# Designing a minibinder against an Aspergillus IF5A domain-containing protein

The target is the translation elongation factor IF5A C-terminal domain-containing protein from Aspergillus.

Target sequence: MTDDSIYAFRTKLCSELQENDFVFVNGRPCRISSIRVTSLQGECQKVLIEGDDIFSGDRRVQEFLSTDVMDIPVVTMTKFQLRSIQGQHLCLATSDGSERNDVPLPKGALGMRILAAEKSGGGRLIVVQSVMGEEAAVGMEIL

Starting binder sequence: SEAEVVERHLEVLDRAYAEGLITPEEYLERLGEAYLRLASIPDDAETAEERRRVFEALLERLYPVVEAVERALAAQ

Every structure and every verdict on binding below is computed; nothing here has been measured in a laboratory.

## 1. Positions 28 and 66

Could changing leucine 28 to isoleucine and valine 66 to arginine give the starting binder, which serves as the first parent sequence, a tighter hold on the target?

Result: No, a looser hold is predicted, and the parent sequence stays as it is. In the parent, Leu28 on the binder's second helix packs against the target's Ala109 and Met112, while Val66 on the third helix rests on the target's Arg113 and Ala116. In the new design the binder sits differently, and both replaced residues touch the target's Tyr7 instead. One likely factor is charge: an arginine at 66 would sit close to the target's own Arg113, and like charges repel.

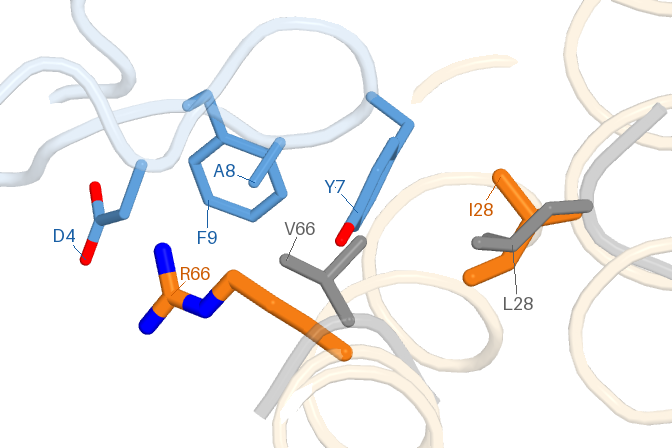
Leucine 28 to isoleucine and valine 66 to arginine, with the old side chains gray, the new ones orange and target residues including Tyr7 and Phe9 blue. Only one of the repeated predictions is pictured each time, with dashes for its possible hydrogen bonds; some don't hold up in repeat predictions, and the text doesn't count them.

## 2. Positions 3 and 66

I am working through a panel of designs and would appreciate your view: do alanine 3 to glutamate and valine 66 to tyrosine make the binder stick better to the target?

Result: No, they are predicted to make binding much worse, so the parent sequence is kept. Ala3, on the first helix, has no lasting contact with the target, so the contacts offer no reason for it to matter. Val66 is the residue resting on the target's Arg113 and Ala116. The model finds no reliable placement for this design, so the new contacts cannot be read. Tyrosine is much larger than valine, and crowding at 66 is a possible cause.

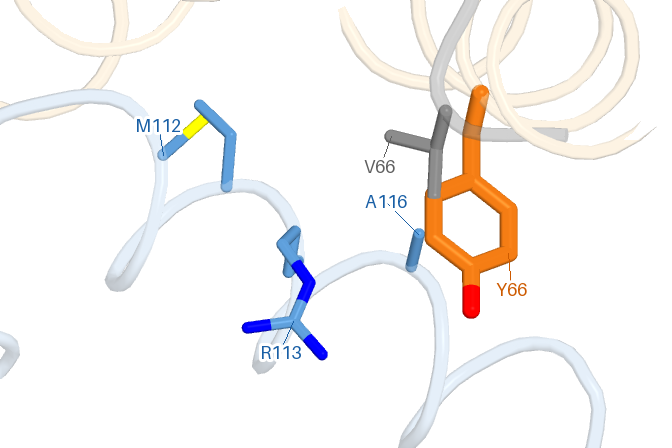
Valine 66 to tyrosine, beside target residues Met112, Arg113 and Ala116.

## 3. Positions 28 and 70

Judge the variant with leucine 28 to phenylalanine and glutamate 70 to isoleucine: does binding to the target drop?

Result: Yes, a large drop is predicted, and the parent sequence is unchanged. Leu28 gives up its place against the target's Ala109 and Met112 to a bulkier aromatic ring. Glu70, on the third helix, forms a salt bridge with the target's Arg113, which an uncharged isoleucine cannot make. That lost charge pairing probably contributes, but the two replacements came together and the model is unsure where this binder sits.

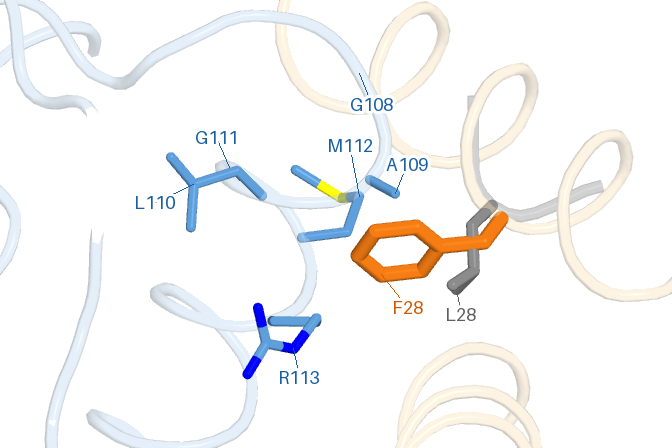
Leucine 28 to phenylalanine, beside target residues including Ala109, Met112 and Arg113.

## 4. Positions 28 and 47

Would leucine 28 to valine with threonine 47 to histidine tighten or loosen the grip on the target?

Result: Loosen it, and by a wide margin, according to the prediction. The parent sequence carries on unaltered. Thr47, on the third helix, makes no steady contact with the target, whereas Leu28 packs on its Ala109 and Met112. Valine is smaller than leucine and may fill that spot less well. Still, so mild a change does not obviously explain so large a loss, and the model offers no dependable pose to consult.

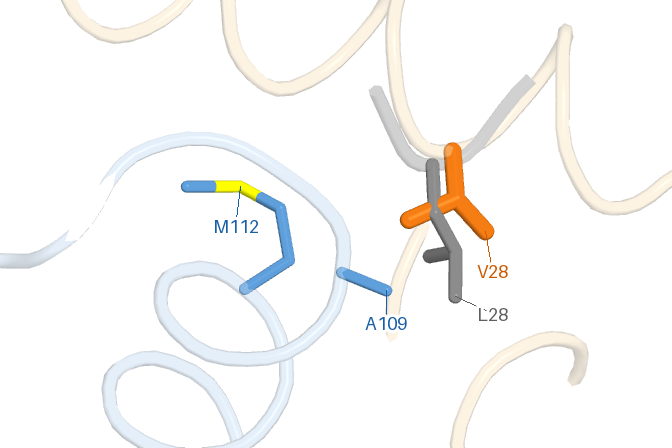
Leucine 28 to valine, beside target residues Ala109 and Met112.

## 5. Positions 59 and 62

In terms of binding, is the variant with leucine 59 to lysine and leucine 62 to glutamate an improvement or a regression over the running best?

Result: A regression, predicted to be a large one, so the parent sequence stands. Both leucines lie on the third helix. Leu59 packs on the target's Lys119, and Leu62 on its Met112, Leu115 and Ala116. The replacements put a positive charge near a target lysine and a negative charge into a largely nonpolar patch, a poor match that may explain the loss. The model reaches no trustworthy arrangement, so the two effects cannot be separated.

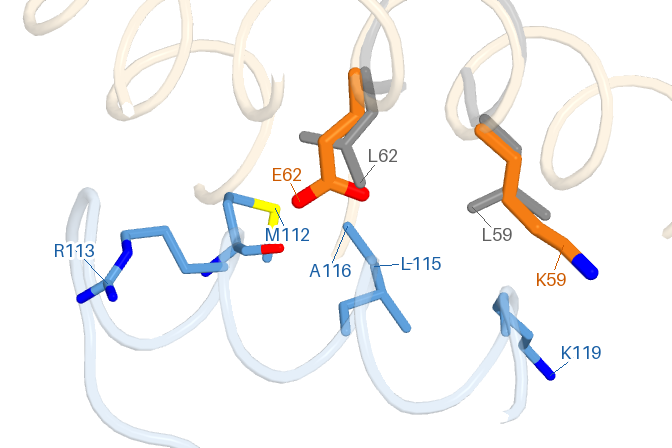
Leucine 59 to lysine and leucine 62 to glutamate, beside target residues including Met112, Leu115 and Lys119.

## 6. Positions 28 and 29

Could leucine 28 to lysine and glutamate 29 to serine give the binder a tighter hold on the target?

Result: No, a far looser hold is expected, and neither replacement is kept. These neighbors sit on the second helix, Leu28 against the target's Ala109 and Met112 and Glu29 against its Gly108. A charged lysine is a poor substitute for leucine on a nonpolar surface, which is the likelier source of trouble. The contribution of Ser29 is unknown, since the binder's position is not predicted with confidence.

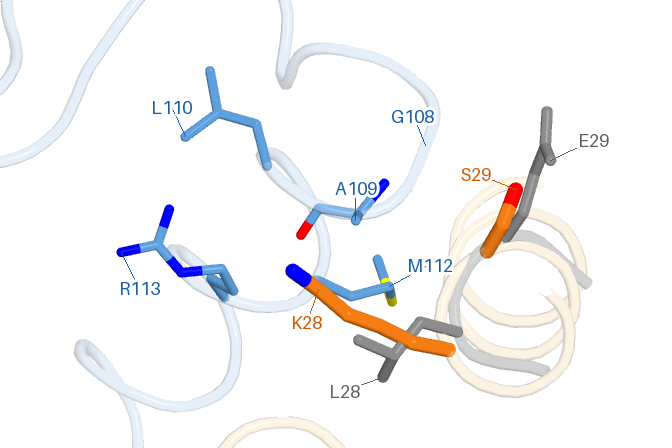
Leucine 28 to lysine and glutamate 29 to serine, beside target residues including Gly108, Ala109 and Met112.

## 7. Positions 36 and 39

Here is another design from the panel: do leucine 36 to phenylalanine and alanine 39 to serine make the binder stick better to the target?

Result: Yes, they are predicted to improve binding, and both join the parent sequence. Leu36, on the second helix, packs only on the target's Gln88. Phe36 packs on Gln88, Leu105 and Lys107, and its backbone hydrogen-bonds to Gln88. Ala39 hardly meets Gln88, while Ser39 forms a hydrogen bond with it. The binder's Ser40 also gains a hydrogen bond to Gln88, and its Tyr35 now packs on Gly87. The larger aromatic side chain probably covers more of the target, though this pair does not show how much each replacement adds.

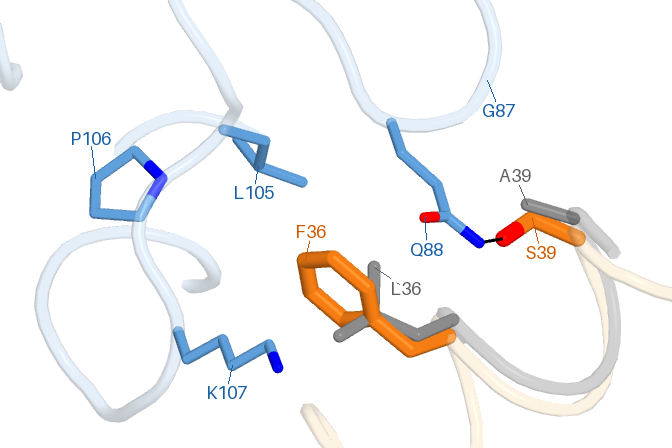
Leucine 36 to phenylalanine and alanine 39 to serine, beside target residues including Gln88, Leu105 and Lys107.

## 8. Positions 36 and 62

Judge the variant with phenylalanine 36 to leucine and leucine 62 to valine: does binding to the target drop?

Result: Yes, it is predicted to drop sharply, so the parent sequence keeps Phe36 and Leu62. Leu36 still packs on the target's Gln88 and Lys107 but loses Leu105 and the backbone hydrogen bond. Val62 reaches only Met112, where Leu62 also covered Leu115 and Ala116. Elsewhere on the binder, Tyr35 loses its contacts with Gly87 and Ser39 its hydrogen bond to Gln88. Both new side chains are smaller, which fits the thinner contact, but the blame cannot be divided.

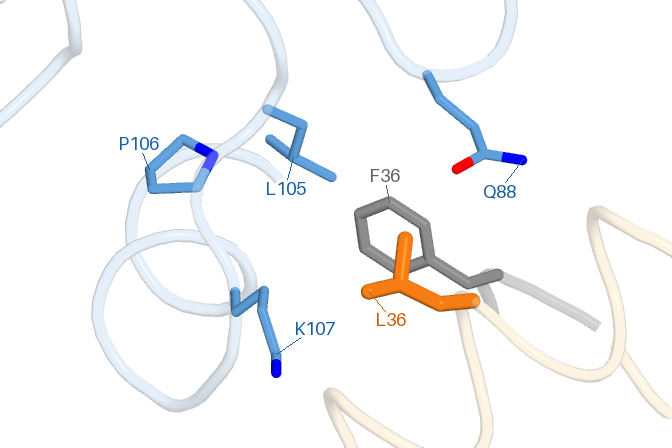
Phenylalanine 36 to leucine, beside target residues Gln88, Leu105, Pro106 and Lys107.

## 9. Positions 35 and 55

Would tyrosine 35 to arginine with phenylalanine 55 to methionine tighten or loosen the grip on the target?

Result: Loosen it, the model predicts, and the parent sequence is retained. The side chain of Tyr35 hydrogen-bonds to the backbone of the target's Gly87 and packs on Gly87, Leu105, Met112 and Leu115. Arg35 keeps only Met112 and adds a hydrogen bond to Gln88. Met55, on the third helix, loses Phe55's contact with Lys119. The binder's Phe36 and Ser40 also lose hydrogen bonds to Gln88, while Leu28 gains contact with Arg113. A charged side chain probably suits the nonpolar part of this pocket less well than an aromatic one.

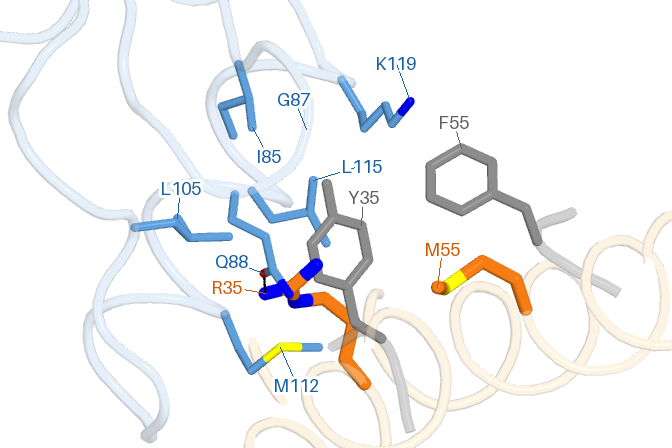
Tyrosine 35 to arginine and phenylalanine 55 to methionine, beside target residues including Gly87, Leu105, Met112 and Lys119.

## 10. Positions 36 and 63

In terms of binding, is the variant with phenylalanine 36 to proline and tyrosine 63 to histidine an improvement or a regression over the running best?

Result: A regression, and a large one by prediction; the parent sequence remains in place. Pro36 has only a faint contact with the target's Gln88, losing Leu105, Lys107 and the backbone hydrogen bond. His63, on the third helix, no longer holds the target's Ala116 and Lys119 as Tyr63 did, and the binder's Leu62 also loses Ala116. Proline is poorly tolerated within helices, so it may disturb the second helix itself, but His63 could share the responsibility.

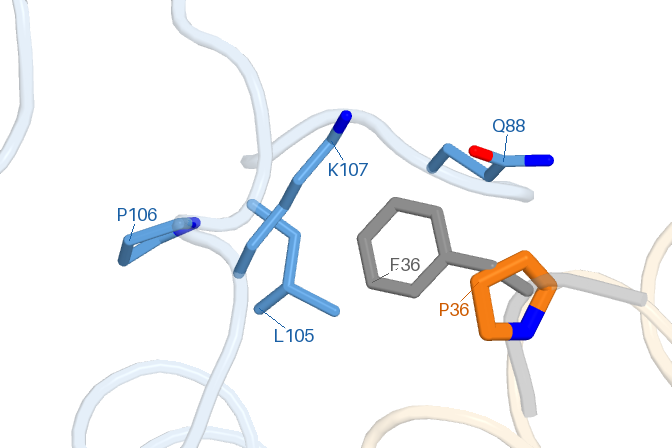
Phenylalanine 36 to proline, beside target residues Gln88, Leu105, Pro106 and Lys107.

## 11. Positions 25 and 36

Could glutamate 25 to glutamine and phenylalanine 36 to leucine give the binder a tighter hold on the target?

Result: No, a looser hold is predicted, and Phe36 stays in the parent sequence. Position 25, on the second helix, has no steady contact with the target before or after, so the loss more likely comes from position 36. There, leucine packs on the target's Gln88 alone, without Leu105, Lys107 or the backbone hydrogen bond, and the binder's Tyr35 stops packing on Gly87. Because Ser39 is still present, this design suggests that Phe36 matters in its own right, probably through its larger aromatic surface.

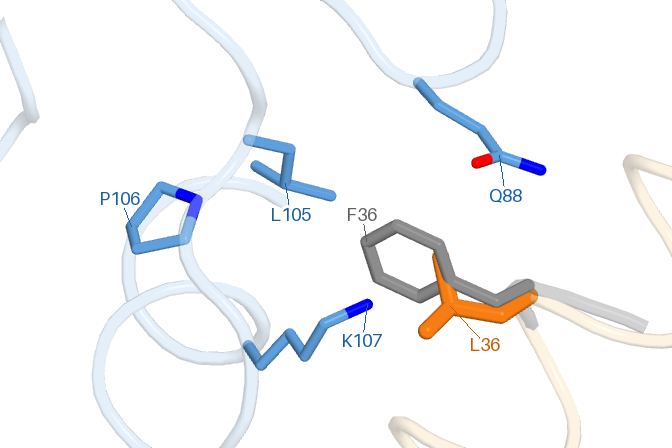
Phenylalanine 36 to leucine, beside target residues Gln88, Leu105, Pro106 and Lys107.

## 12. Positions 29 and 35

What is your view of the next design: do glutamate 29 to leucine and tyrosine 35 to serine make the binder stick better to the target?

Result: No, binding is predicted to become much worse, and the parent sequence does not change. Glu29 packs on the target's Gly108, while Tyr35 makes a broad set of contacts with Gly87, Leu105, Met112 and Leu115. Serine is far too small to replace that coverage, which is a reasonable explanation for the loss. With no settled pose and two replacements at once, the result says little about leucine at 29.

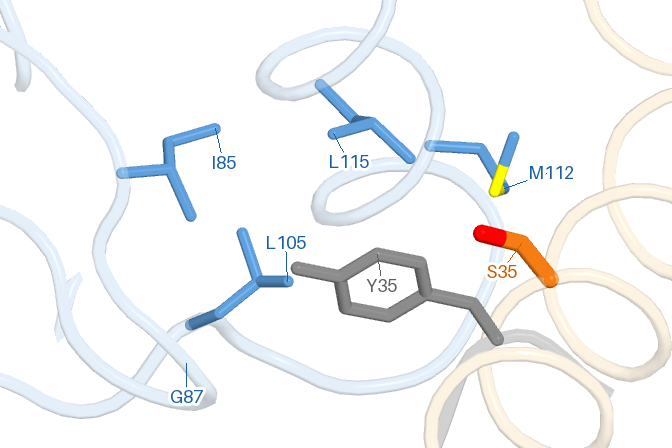
Tyrosine 35 to serine, beside target residues including Gly87, Leu105, Met112 and Leu115.

## 13. Positions 40 and 62

Judge the variant with serine 40 to leucine and leucine 62 to glutamate: does binding to the target drop?

Result: Yes, a steep drop is predicted, leaving the parent sequence as it was. Ser40, on the second helix, hydrogen-bonds to the target's Gln88, and leucine's side chain cannot form such a bond. Leu62 packs on Met112, Leu115 and Ala116, where a charged glutamate is a poor fit. That mismatch may well be the heavier cost, but the model cannot place this binder with confidence, and nothing here isolates either replacement.

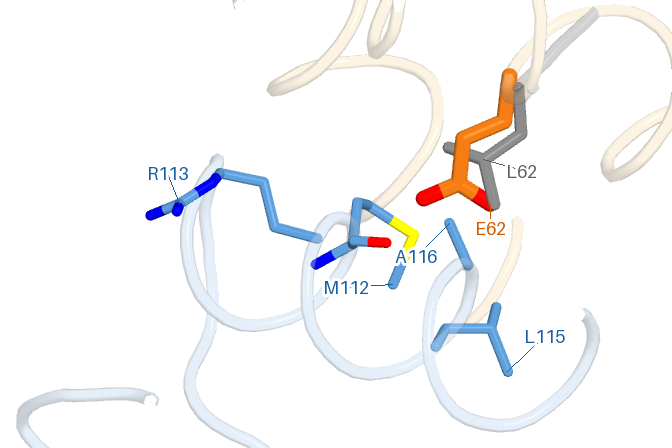
Leucine 62 to glutamate, beside target residues Met112, Arg113, Leu115 and Ala116.

## 14. Positions 35 and 36

Would tyrosine 35 to asparagine with phenylalanine 36 to asparagine tighten or loosen the grip on the target?

Result: Loosen it greatly, according to the prediction, so both aromatic residues stay in the parent sequence. Asn35 packs only on the target's Met112, losing Gly87, Leu105 and Leu115. Asn36 has just a light touch on Gln88 and Lys107, and its backbone hydrogen bond is gone. The binder's Ser40 also loses its bond to Gln88, while Glu29 gains contact with Ala109. Two small polar side chains probably cannot replace the surface that two aromatic ones cover.

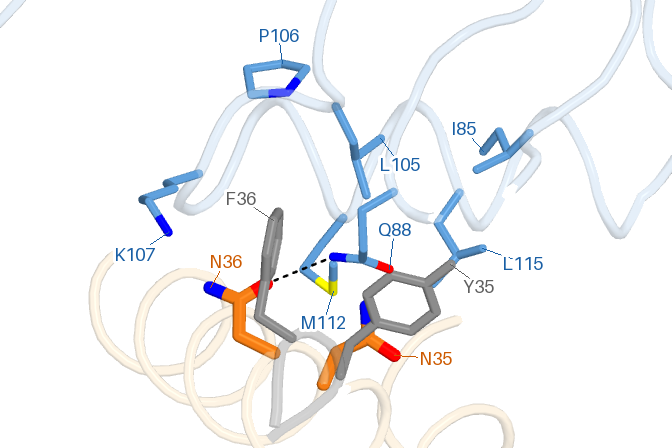
Tyrosine 35 to asparagine and phenylalanine 36 to asparagine, beside target residues including Gln88, Leu105, Lys107 and Met112.

## 15. Positions 35 and 70

In terms of binding, is the variant with tyrosine 35 to isoleucine and glutamate 70 to tyrosine an improvement or a regression over the running best?

Result: A regression, again predicted to be large, and the parent sequence holds. Isoleucine is nonpolar but cannot make the side-chain hydrogen bond that Tyr35 gives to the backbone of the target's Gly87. Tyrosine at 70 carries no negative charge to pair with the target's Arg113. Losing these two polar interactions is a plausible cause, although the pose is too uncertain to confirm it or to weigh one against the other.

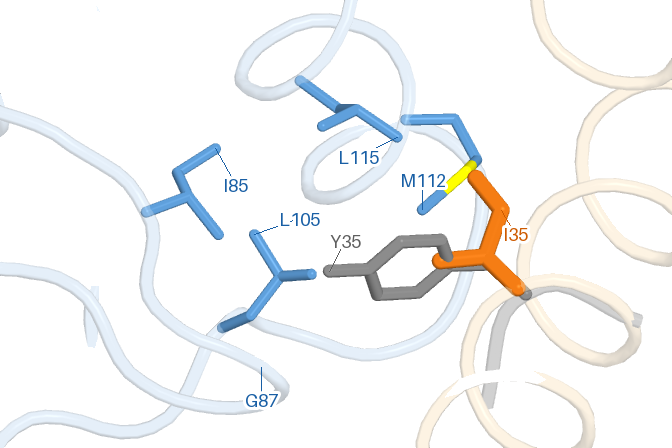
Tyrosine 35 to isoleucine, beside target residues including Gly87, Leu105, Met112 and Leu115.

## 16. Positions 28 and 36

Could leucine 28 to valine and phenylalanine 36 to valine give the binder a tighter hold on the target?

Result: No, a much looser hold is predicted, and the parent sequence keeps its leucine and phenylalanine. Val28 still packs on the target's Met112 but loses Ala109. Val36 still packs on Gln88 but loses Leu105, Lys107 and the backbone hydrogen bond. Both replacements are smaller than what they replace, so reduced coverage is the likely theme, with the share of each unknown.

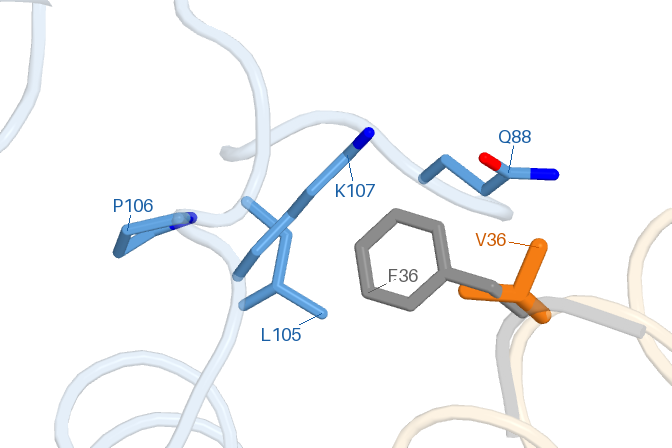
Phenylalanine 36 to valine, beside target residues Gln88, Leu105, Pro106 and Lys107.

## 17. Positions 21 and 29

And for this design, do leucine 21 to lysine and glutamate 29 to isoleucine make the binder stick better to the target?

Result: Yes, they are predicted to improve binding, and both enter the parent sequence. Lys21 lies in a loop and, like Leu21 before it, has no steady contact with the target. Ile29 keeps Glu29's packing on the target's Gly108 and adds Ala109. A nonpolar side chain suits this small, uncharged surface, so Ile29 is the likelier source of the gain, but an indirect effect of Lys21 cannot be excluded.

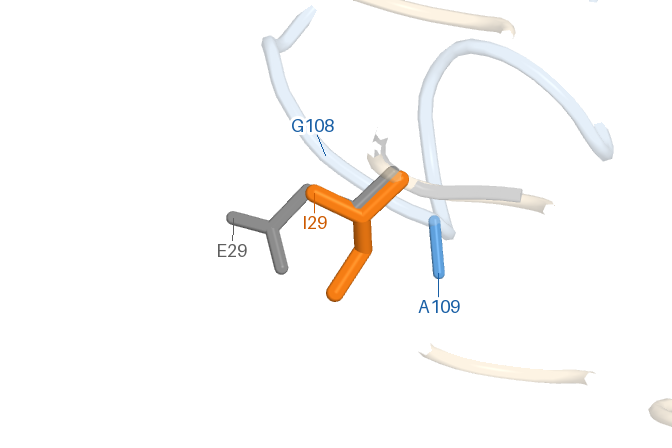
Glutamate 29 to isoleucine, beside target residues Gly108 and Ala109.

## What this target wants from a binder

The last parent sequence is the best design overall, with a large predicted improvement over the starting binder. It carries four replacements: Lys21, Ile29, Phe36 and Ser39.

Final binder sequence: SEAEVVERHLEVLDRAYAEGKITPEEYLIRLGEAYFRLSSIPDDAETAEERRRVFEALLERLYPVVEAVERALAAQ

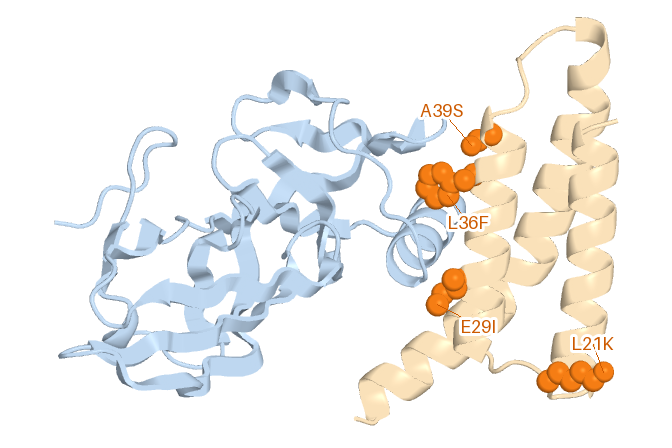
The whole final complex, with the target pale blue, the binder pale orange and the side chains that differ from the start shown as orange spheres.

The predictions favor a second helix that presents a nonpolar and aromatic face with a few well-placed polar groups. Position 28 favors leucine against the target's Ala109 and Met112: isoleucine, phenylalanine, valine and lysine all came out worse, though always beside a second replacement. Position 29 favors isoleucine over glutamate near Gly108 and Ala109, with the reservation that Lys21 arrived with it.

Position 35 favors tyrosine, which combines broad packing with a hydrogen bond to the backbone of Gly87. Arginine, serine, asparagine and isoleucine all lost ground there, each in a paired change. Position 36 favors phenylalanine over Gln88, Leu105 and Lys107. Leucine, valine, asparagine and proline all did worse, and the leucine design with the contact-free change at 25 is the clearest evidence. Serines at 39 and 40 suit Gln88 through hydrogen bonds, although neither was tested alone.

On the third helix, Phe55, Leu59, Leu62 and Tyr63 supply nonpolar and aromatic cover for the stretch from Met112 to Lys119. Position 66 favors a compact valine; arginine and tyrosine both failed in pairs. Position 70 favors glutamate, whose negative charge pairs with the target's Arg113.

What the predictions advise against is charge at positions 28, 59 and 62, small polar side chains at 35 and 36, proline at 36, and the loss of the acid at 70. Because nearly every design changed two residues, these are leanings rather than rules, and single replacements would be the way to test them.